The target is an AsnC family protein from Roseivivax, possibly a single domain of it: MSACVFIQIRCTPGKTYQVAEEIALREIHSELYSTSGEYDLLLKMYVPEDQDIGKFINEHLLVIPGIERSLTTLTFKAF

The starting binder is a nanobody of 124 residues: DVQLVESGGGLVHPGGSLRLSCAASGRTFSTNSMGWFRQAPGKDREFVAAINWVGGSTYYADSVQGRFTISRDNDKNSVYLQMNSLKPEDTAVYYCAALRGYDLGLRAEYYDYWGRGTQVTVSS

Modelled complex:
Amino acid sequence: MSACVFIQIRCTPGKTYQVAEEIALREIHSELYSTSGEYDLLLKMYVPEDQDIGKFINEHLLVIPGIERSLTTLTFKAF
Amino acid sequence: DVQLVESGGGLVHPGGSLRLSCAASGRTFSTNSMGWFRQAPGKDREFVAAINWVGGSTYYADSVQGRFTISRDNDKNSVYLQMNSLKPEDTAVYYCAALRGYDLGLRAEYYDYWGRGTQVTVSS
Repeated sequence: MSACVFIQIRCTPGKTYQVAEEIALREIHSELYSTSGEYDLLLKMYVPEDQDIGKFINEHLLVIPGIERSLTTLTFKAF
Repeated sequence: DVQLVESGGGLVHPGGSLRLSCAASGRTFSTNSMGWFRQAPGKDREFVAAINWVGGSTYYADSVQGRFTISRDNDKNSVYLQMNSLKPEDTAVYYCAALRGYDLGLRAEYYDYWGRGTQVTVSS
């Protein structure tokens, strides 16, 4: 069973589309939305249960150029 | 808690080089994104460079791109800043900083832990 996490992403101005495309190309998202407010994207993704969540995020998401800030929200139970 | 101790600052002539070190200790410090910031007198702290925990992805301010190199030794829980081709405008107190959790930040207000700073002076 995989862990579900949500990540709010703030992009370098002008880079949001490029970041979203790269997320899609890497196929790491379950859902991906543009958002209003302090952040530009909201990413829903699943981390395989046998993997370190922090390592997975760093290796697959945070390597993408154009990210200025990320904020990870762990989830525990879906209703 | 993460504790950060900088070293390697000093006085150097323009065009010279310095290597700053930041030793990190405490809980889960190897999973934090880490960065260097600098503050000249009368100015706000500004971003210099950052490195994420995994993969070693690096980020640089435009003003230092190509001259500075950030690196990380996870076995020693240390982060380094190699500063080449130094200019008088690089003169500042340099701070090591760490960001809690799994996140990335390229601005000072995002960072949770700070070292005490090391002075770098570039002067004739």

The site spans a helical stretch of the target, including I53, G54, K55, N58, L62 and V63, and a strand surface formed by R10, E68 through T72, and L74. Numbering runs sequentially along each chain, without an antibody scheme. Every structure and binding effect described here is a computational prediction, not a measurement. Each round mutates the best design so far and is compared with it.

## Round 1: V54Q and G105H

V54Q lies in the binder's CDR2 and G105H in CDR3. The starting design has no reliable pose, so neither original residue has known contacts. Predicted engagement of the target wanes. The variant cannot be placed reliably either, which leaves the result unexplained, and the starting design stays.

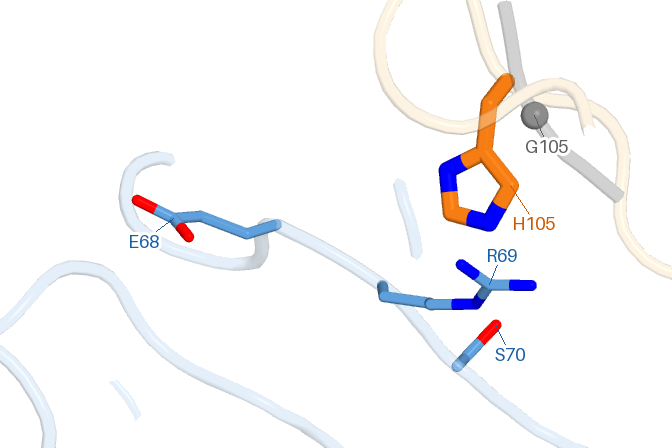
G105H near target E68, R69 and S70, with the old binder laid onto the new pose, the old side chain in gray, the new in orange and target residues in blue. Each close-up shows one of several predicted models, with close polar atoms joined by dashes; the description keeps to bonds found in a majority of the models.

## Round 2: V54W, R107K and Y110D

V54W enlarges a CDR2 side chain, while R107K and Y110D alter CDR3, again with no known contacts beforehand. Together they are a predicted improvement for binding, and all carry forward.

A defined pose emerges. Binder W54 rests on target G54, K55 and N58, where glycine plausibly leaves room for a broad ring. Binder D110 forms salt bridges with target R10 and R69. Binder K107 pairs with target E68, though it also sits near the like-charged R10. Both shape and charge may help, but the credit cannot be divided.

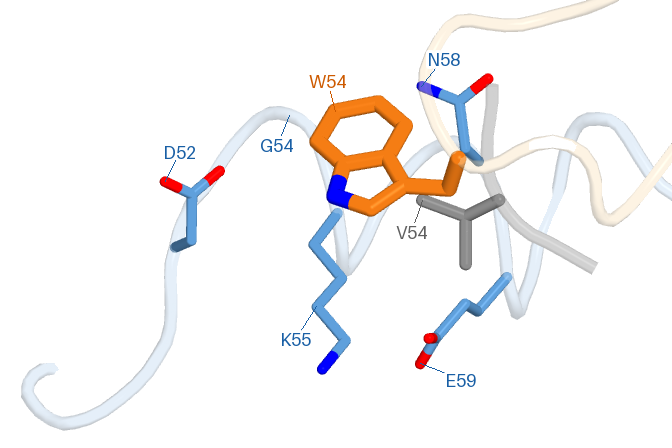
V54W beside target D52, G54, K55, N58 and E59.

## Round 3: Y102W, D103S and D110N

In CDR3, binder Y102 lies against target I53, G54, T72 and L74. Binder D103 contacts target S70 and L71 and hydrogen-bonds to T72, and binder D110 holds the arginines. Taken together, these mutations appear to strongly disfavor binding in the model and are dropped. No dependable pose remains. The larger ring, shortened side chain or lost charge could each be responsible.

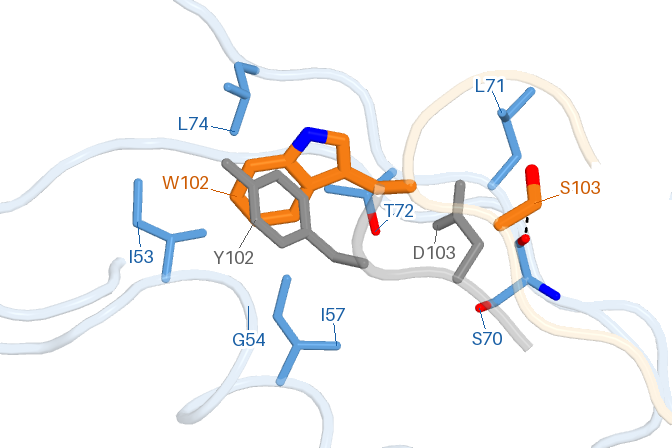
Y102W and D103S with target I53, G54, S70, L71, T72 and L74.

## Round 4: D103N

This mutation neutralizes binder D103, which bonds to both the backbone and side chain of target T72. The binder's predicted hold is essentially unchanged, and aspartate stays.

Binder N103 keeps the bond to the T72 backbone and contact with target L71, while the backbone of binder Y102 gains a bond to T72. The charge therefore seems dispensable, perhaps because a similarly shaped polar group serves.

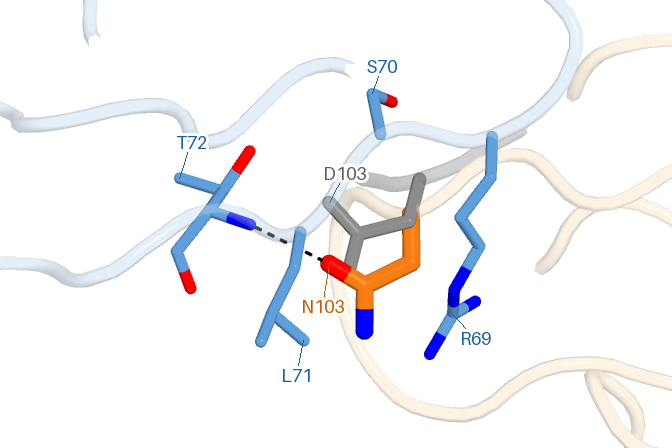
D103N alongside target R69, S70, L71 and T72.

## Round 5: L106D

Binder L106, in CDR3, leans on target E68, and their backbones share a hydrogen bond. The variant's predicted affinity comes out far behind, so leucine stays. The pose becomes uncertain. A likely reason is that aspartate removes nonpolar contact and brings negative charge next to a glutamate.

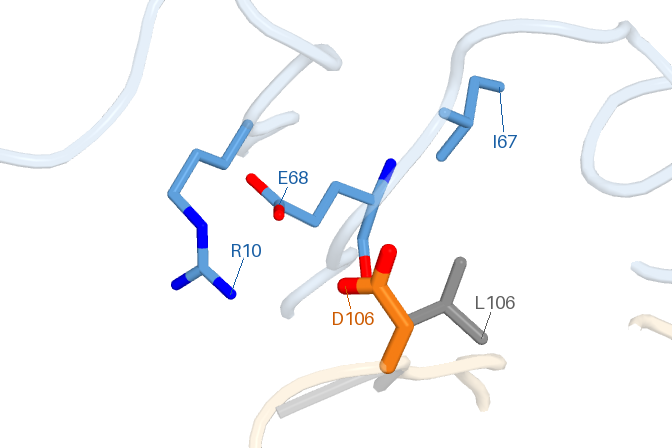
L106D near target R10, I67 and E68, with the variant laid onto the earlier pose.

## Round 6: Y102W and G105E

Binder Y102 reaches from the target's helix to its strand, while binder G105 only grazes target E68 and R69. The computed verdict is a large loss, and neither mutation is kept.

There is no reliable pose. Both variants containing W102 have fared badly, suggesting that tryptophan may be too bulky, but it is never tested alone. Glutamate near target E68 could also be costly.

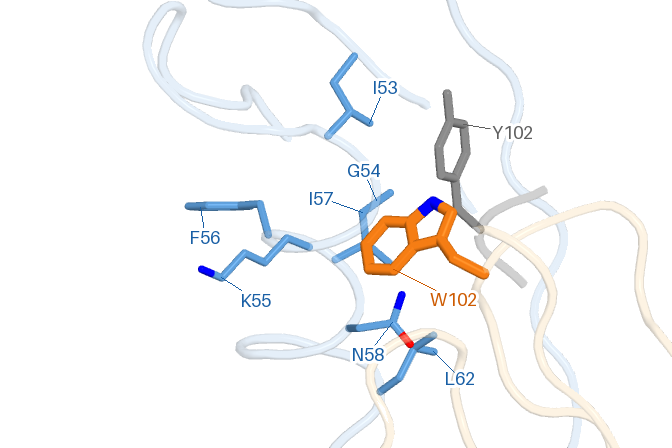
Y102W near target I53, G54, I57 and N58, with the variant laid onto the earlier pose.

## Round 7: S57L and Y102V

Binder S57, in CDR2, just brushes target V63, and binder Y102 covers target I53, G54, T72 and L74. Predicted engagement intensifies, and both mutations carry forward.

Binder L57 settles against target L62 and V63, a natural hydrophobic match. Binder V102 keeps only G54 and T72 of the tyrosine's partners, but its backbone bonds to target N58. Either change could contribute.

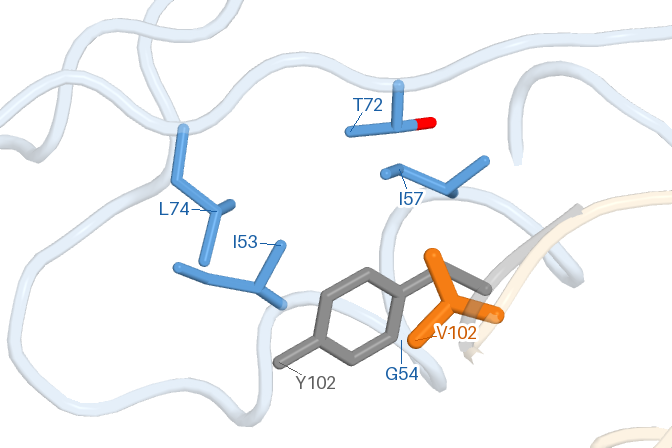
Y102V with target I53, G54, I57, T72 and L74.

## Round 8: F29S and V102Y

Binder F29, in CDR1, has no lasting target contact, while binder V102 touches target G54 and T72. The pair is a predicted improvement for binding, and both are kept.

The restored tyrosine regains target I53 and L74 and also reaches I57, plausibly filling the surface better than valine. Binder S29 stays off the target, though an indirect effect is possible. Valine is evidently not required for the previous gain to persist.

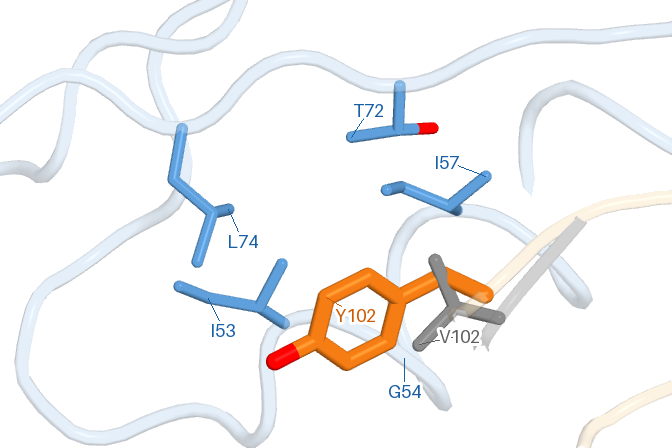
V102Y with target I53, G54, I57, T72 and L74.

## Round 9: D110Y

This restores the original residue in place of binder D110, which pairs with target R10 and R69 despite lying near target E38. Taken on its own, D110Y appears to sharply disfavor predicted binding, and aspartate stays.

Binder Y110 still touches target R69 and hydrogen-bonds to target E68, and binder K107 no longer crowds target R10. Apparently none of this makes up for the missing salt bridges.

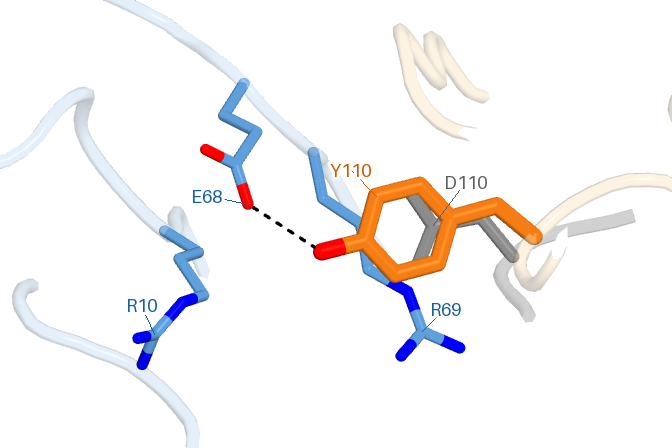
D110Y facing target R10, E68 and R69.

## Round 10: D110V

Here a small nonpolar residue replaces the binder aspartate facing target R10 and R69. The modelled hold is much weaker, and the mutation is dropped. No trustworthy pose is found. Since valine is compact, tyrosine's bulk is unlikely to be the whole problem at this position, and lost charge fits both results.

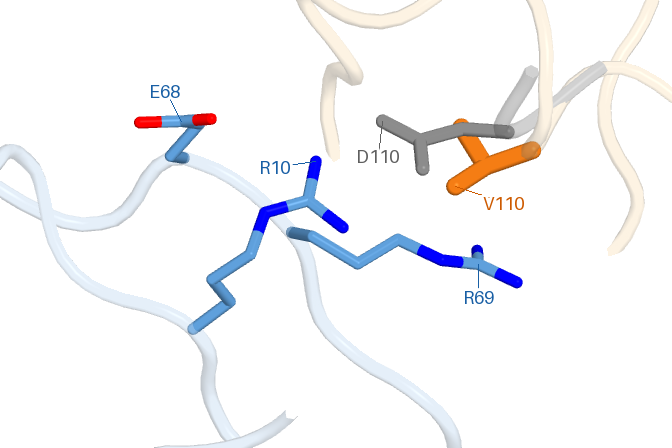
D110V near target R10, E68 and R69, with the variant laid onto the earlier pose.

## Round 11: L57N and L99F

Binder L57 sits on target L62 and V63, while binder L99, in CDR3, skims target R69. Predicted affinity comes out far behind, and both leucines stay.

Binder N57 trades its hydrophobic contacts for a bond to the backbone of target N58, and binder F99 still only skims R69. Elsewhere, binder N32 loses its bond to N58, and binder Y102 gains a backbone bond there but leaves target I53. Lost hydrophobic packing is a plausible cause, though F99 may share the blame.

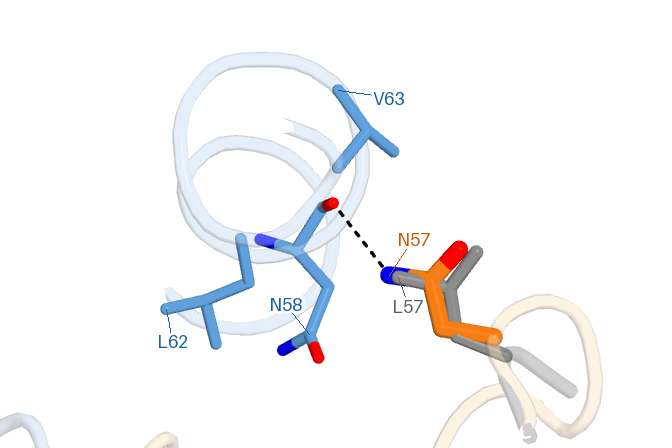
L57N beside target N58, L62 and V63.

## Round 12: N52L, G105D and D110W

Binder N52, in CDR2, hydrogen-bonds to target N58. Binder G105 lightly touches target E68 and R69, and binder D110 supplies its salt bridges. The computed verdict is a large loss, and all are discarded. The binder has no settled placement. Removing the charge at 110 could suffice, so little is learned about the other positions.

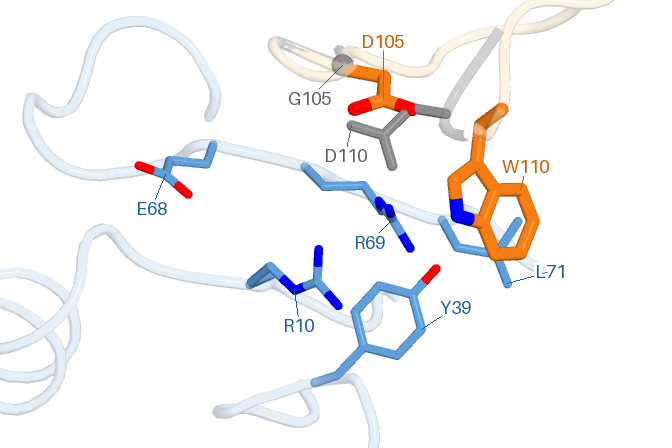
D110W and G105D with target R10, Y39, E68, R69 and L71.

## Round 13: N32I, G105A and L106I

Binder N32, in CDR1, bonds to target N58, while binder G105 and L106 lie by target E68. Predicted engagement wanes steeply, and nothing is kept.

The pose is again unresolved. Isoleucine cannot make asparagine's side-chain hydrogen bond, and alanine or a beta-branched residue might distort CDR3, but these effects cannot be separated.

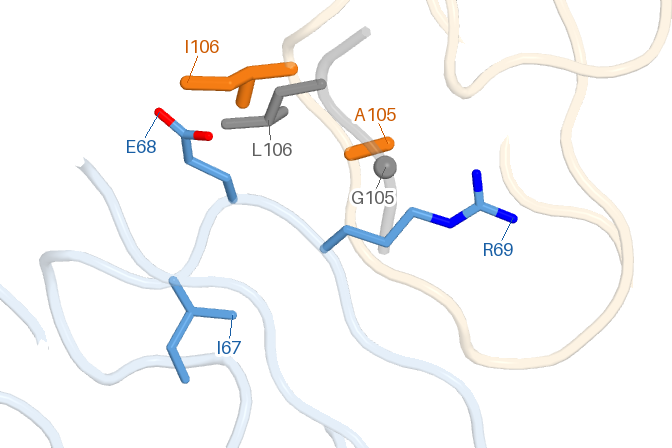
L106I and G105A with target I67, E68 and R69.

## Round 14: N32S

This shortens the binder residue that bonds to target N58 while keeping it polar. Introduced alone, N32S is a predicted setback for binding, so asparagine stays. Binder S32 makes no persistent contact, probably because it is too short to reach.

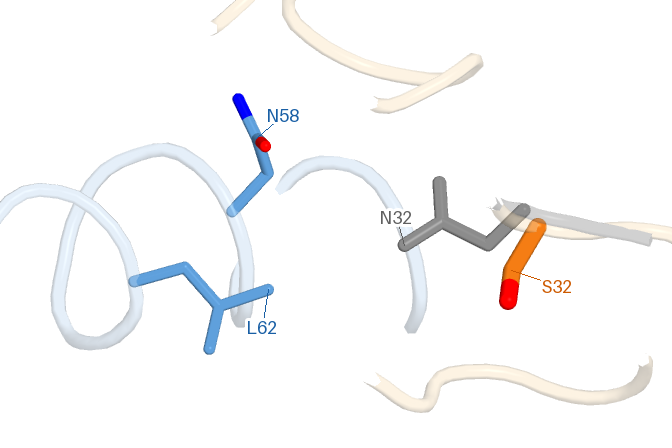
N32S near target N58 and L62.

## Round 15: D110Q

Glutamine offers a neutral polar group where binder D110 meets target R10 and R69. On its own, it appears to strongly disfavor binding in the model and is dropped. No firm pose survives. Aromatic, aliphatic and polar replacements all fare badly, which points to a need for negative charge.

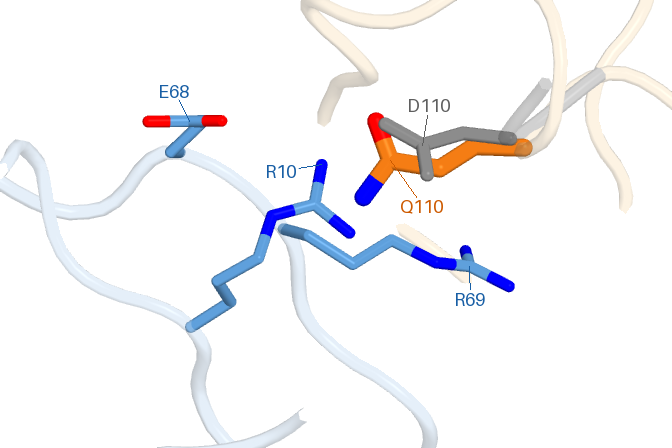
D110Q near target R10, E68 and R69, with the variant laid onto the earlier pose.

## Round 16: W54L, L99S and Y102F

Binder W54 covers target G54, K55 and N58, binder L99 grazes target R69, and binder Y102 spans helix and strand. The predicted hold is far weaker, and none carries forward. Without a credible pose, the cause is open: the lost tryptophan ring, the missing tyrosine hydroxyl or the polar residue at 99 could each matter.

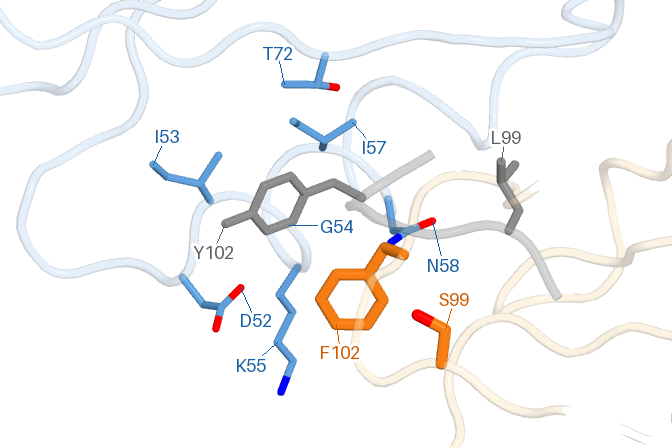
Y102F and L99S with target I53, G54, K55, I57, N58 and T72.

## Round 17: L99V

This trims binder L99, which makes only glancing contact with target R69. Predicted affinity comes out ahead, and valine is kept.

Its own contact remains marginal. Binder L104 gains packing against target E68, while binder Y59 loses a bond to the backbone of target L62. CDR3 may settle differently, but the contacts do not clearly explain the gain.

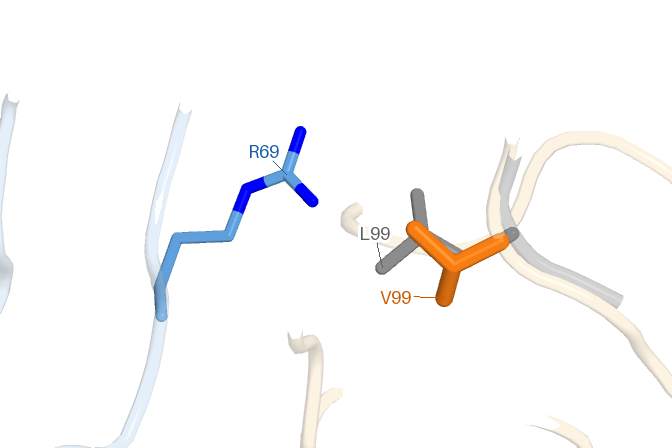
L99V near target R69.

## The resulting design

The best design overall carries F29S, V54W, S57L, L99V, R107K and Y110D: DVQLVESGGGLVHPGGSLRLSCAASGRTSSTNSMGWFRQAPGKDREFVAAINWWGGLTYYADSVQGRFTISRDNDKNSVYLQMNSLKPEDTAVYYCAAVRGYDLGLKAEDYDYWGRGTQVTVSS

It is predicted to bind far better than the start, with moderate confidence in the modelled interface.

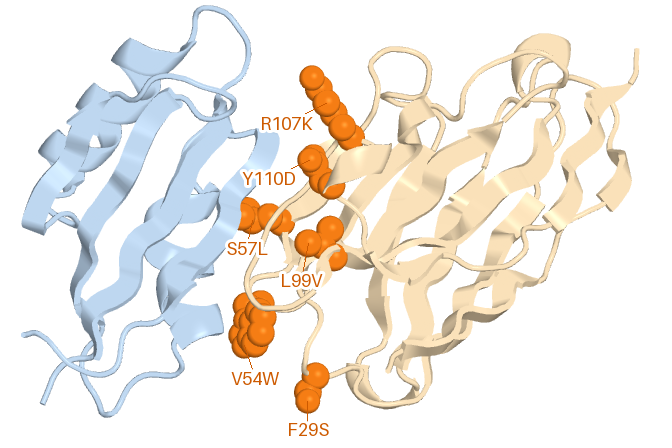
The final complex, with the target in pale blue, the binder in pale orange and side chains that differ from the start as orange spheres.

## What this target wants

Along the target's strands, the predictions most clearly favor a negative charge at binder 110, facing R10 and R69. Binder 103 accepts aspartate or asparagine for bonding to target T72. Binder L104 and L106 supply nonpolar contact and backbone bonds to target S70 and E68, respectively, although 104 is never varied.

On the helical side, they favor asparagine at binder 32 to reach target N58, which binder N52 also bonds. With less direct evidence, they favor tryptophan at binder 54 over target G54 and K55, leucine at 57 against target L62 and V63, and tyrosine at 102 between helix and strand. Valine is preferred to leucine at binder 99, at the interface's edge.

The predictions argue against neutralizing binder 110, placing aspartate at 106 or shortening 32. Tryptophan at 102 and replacements for G105 also call for caution, though they are only tried alongside other mutations.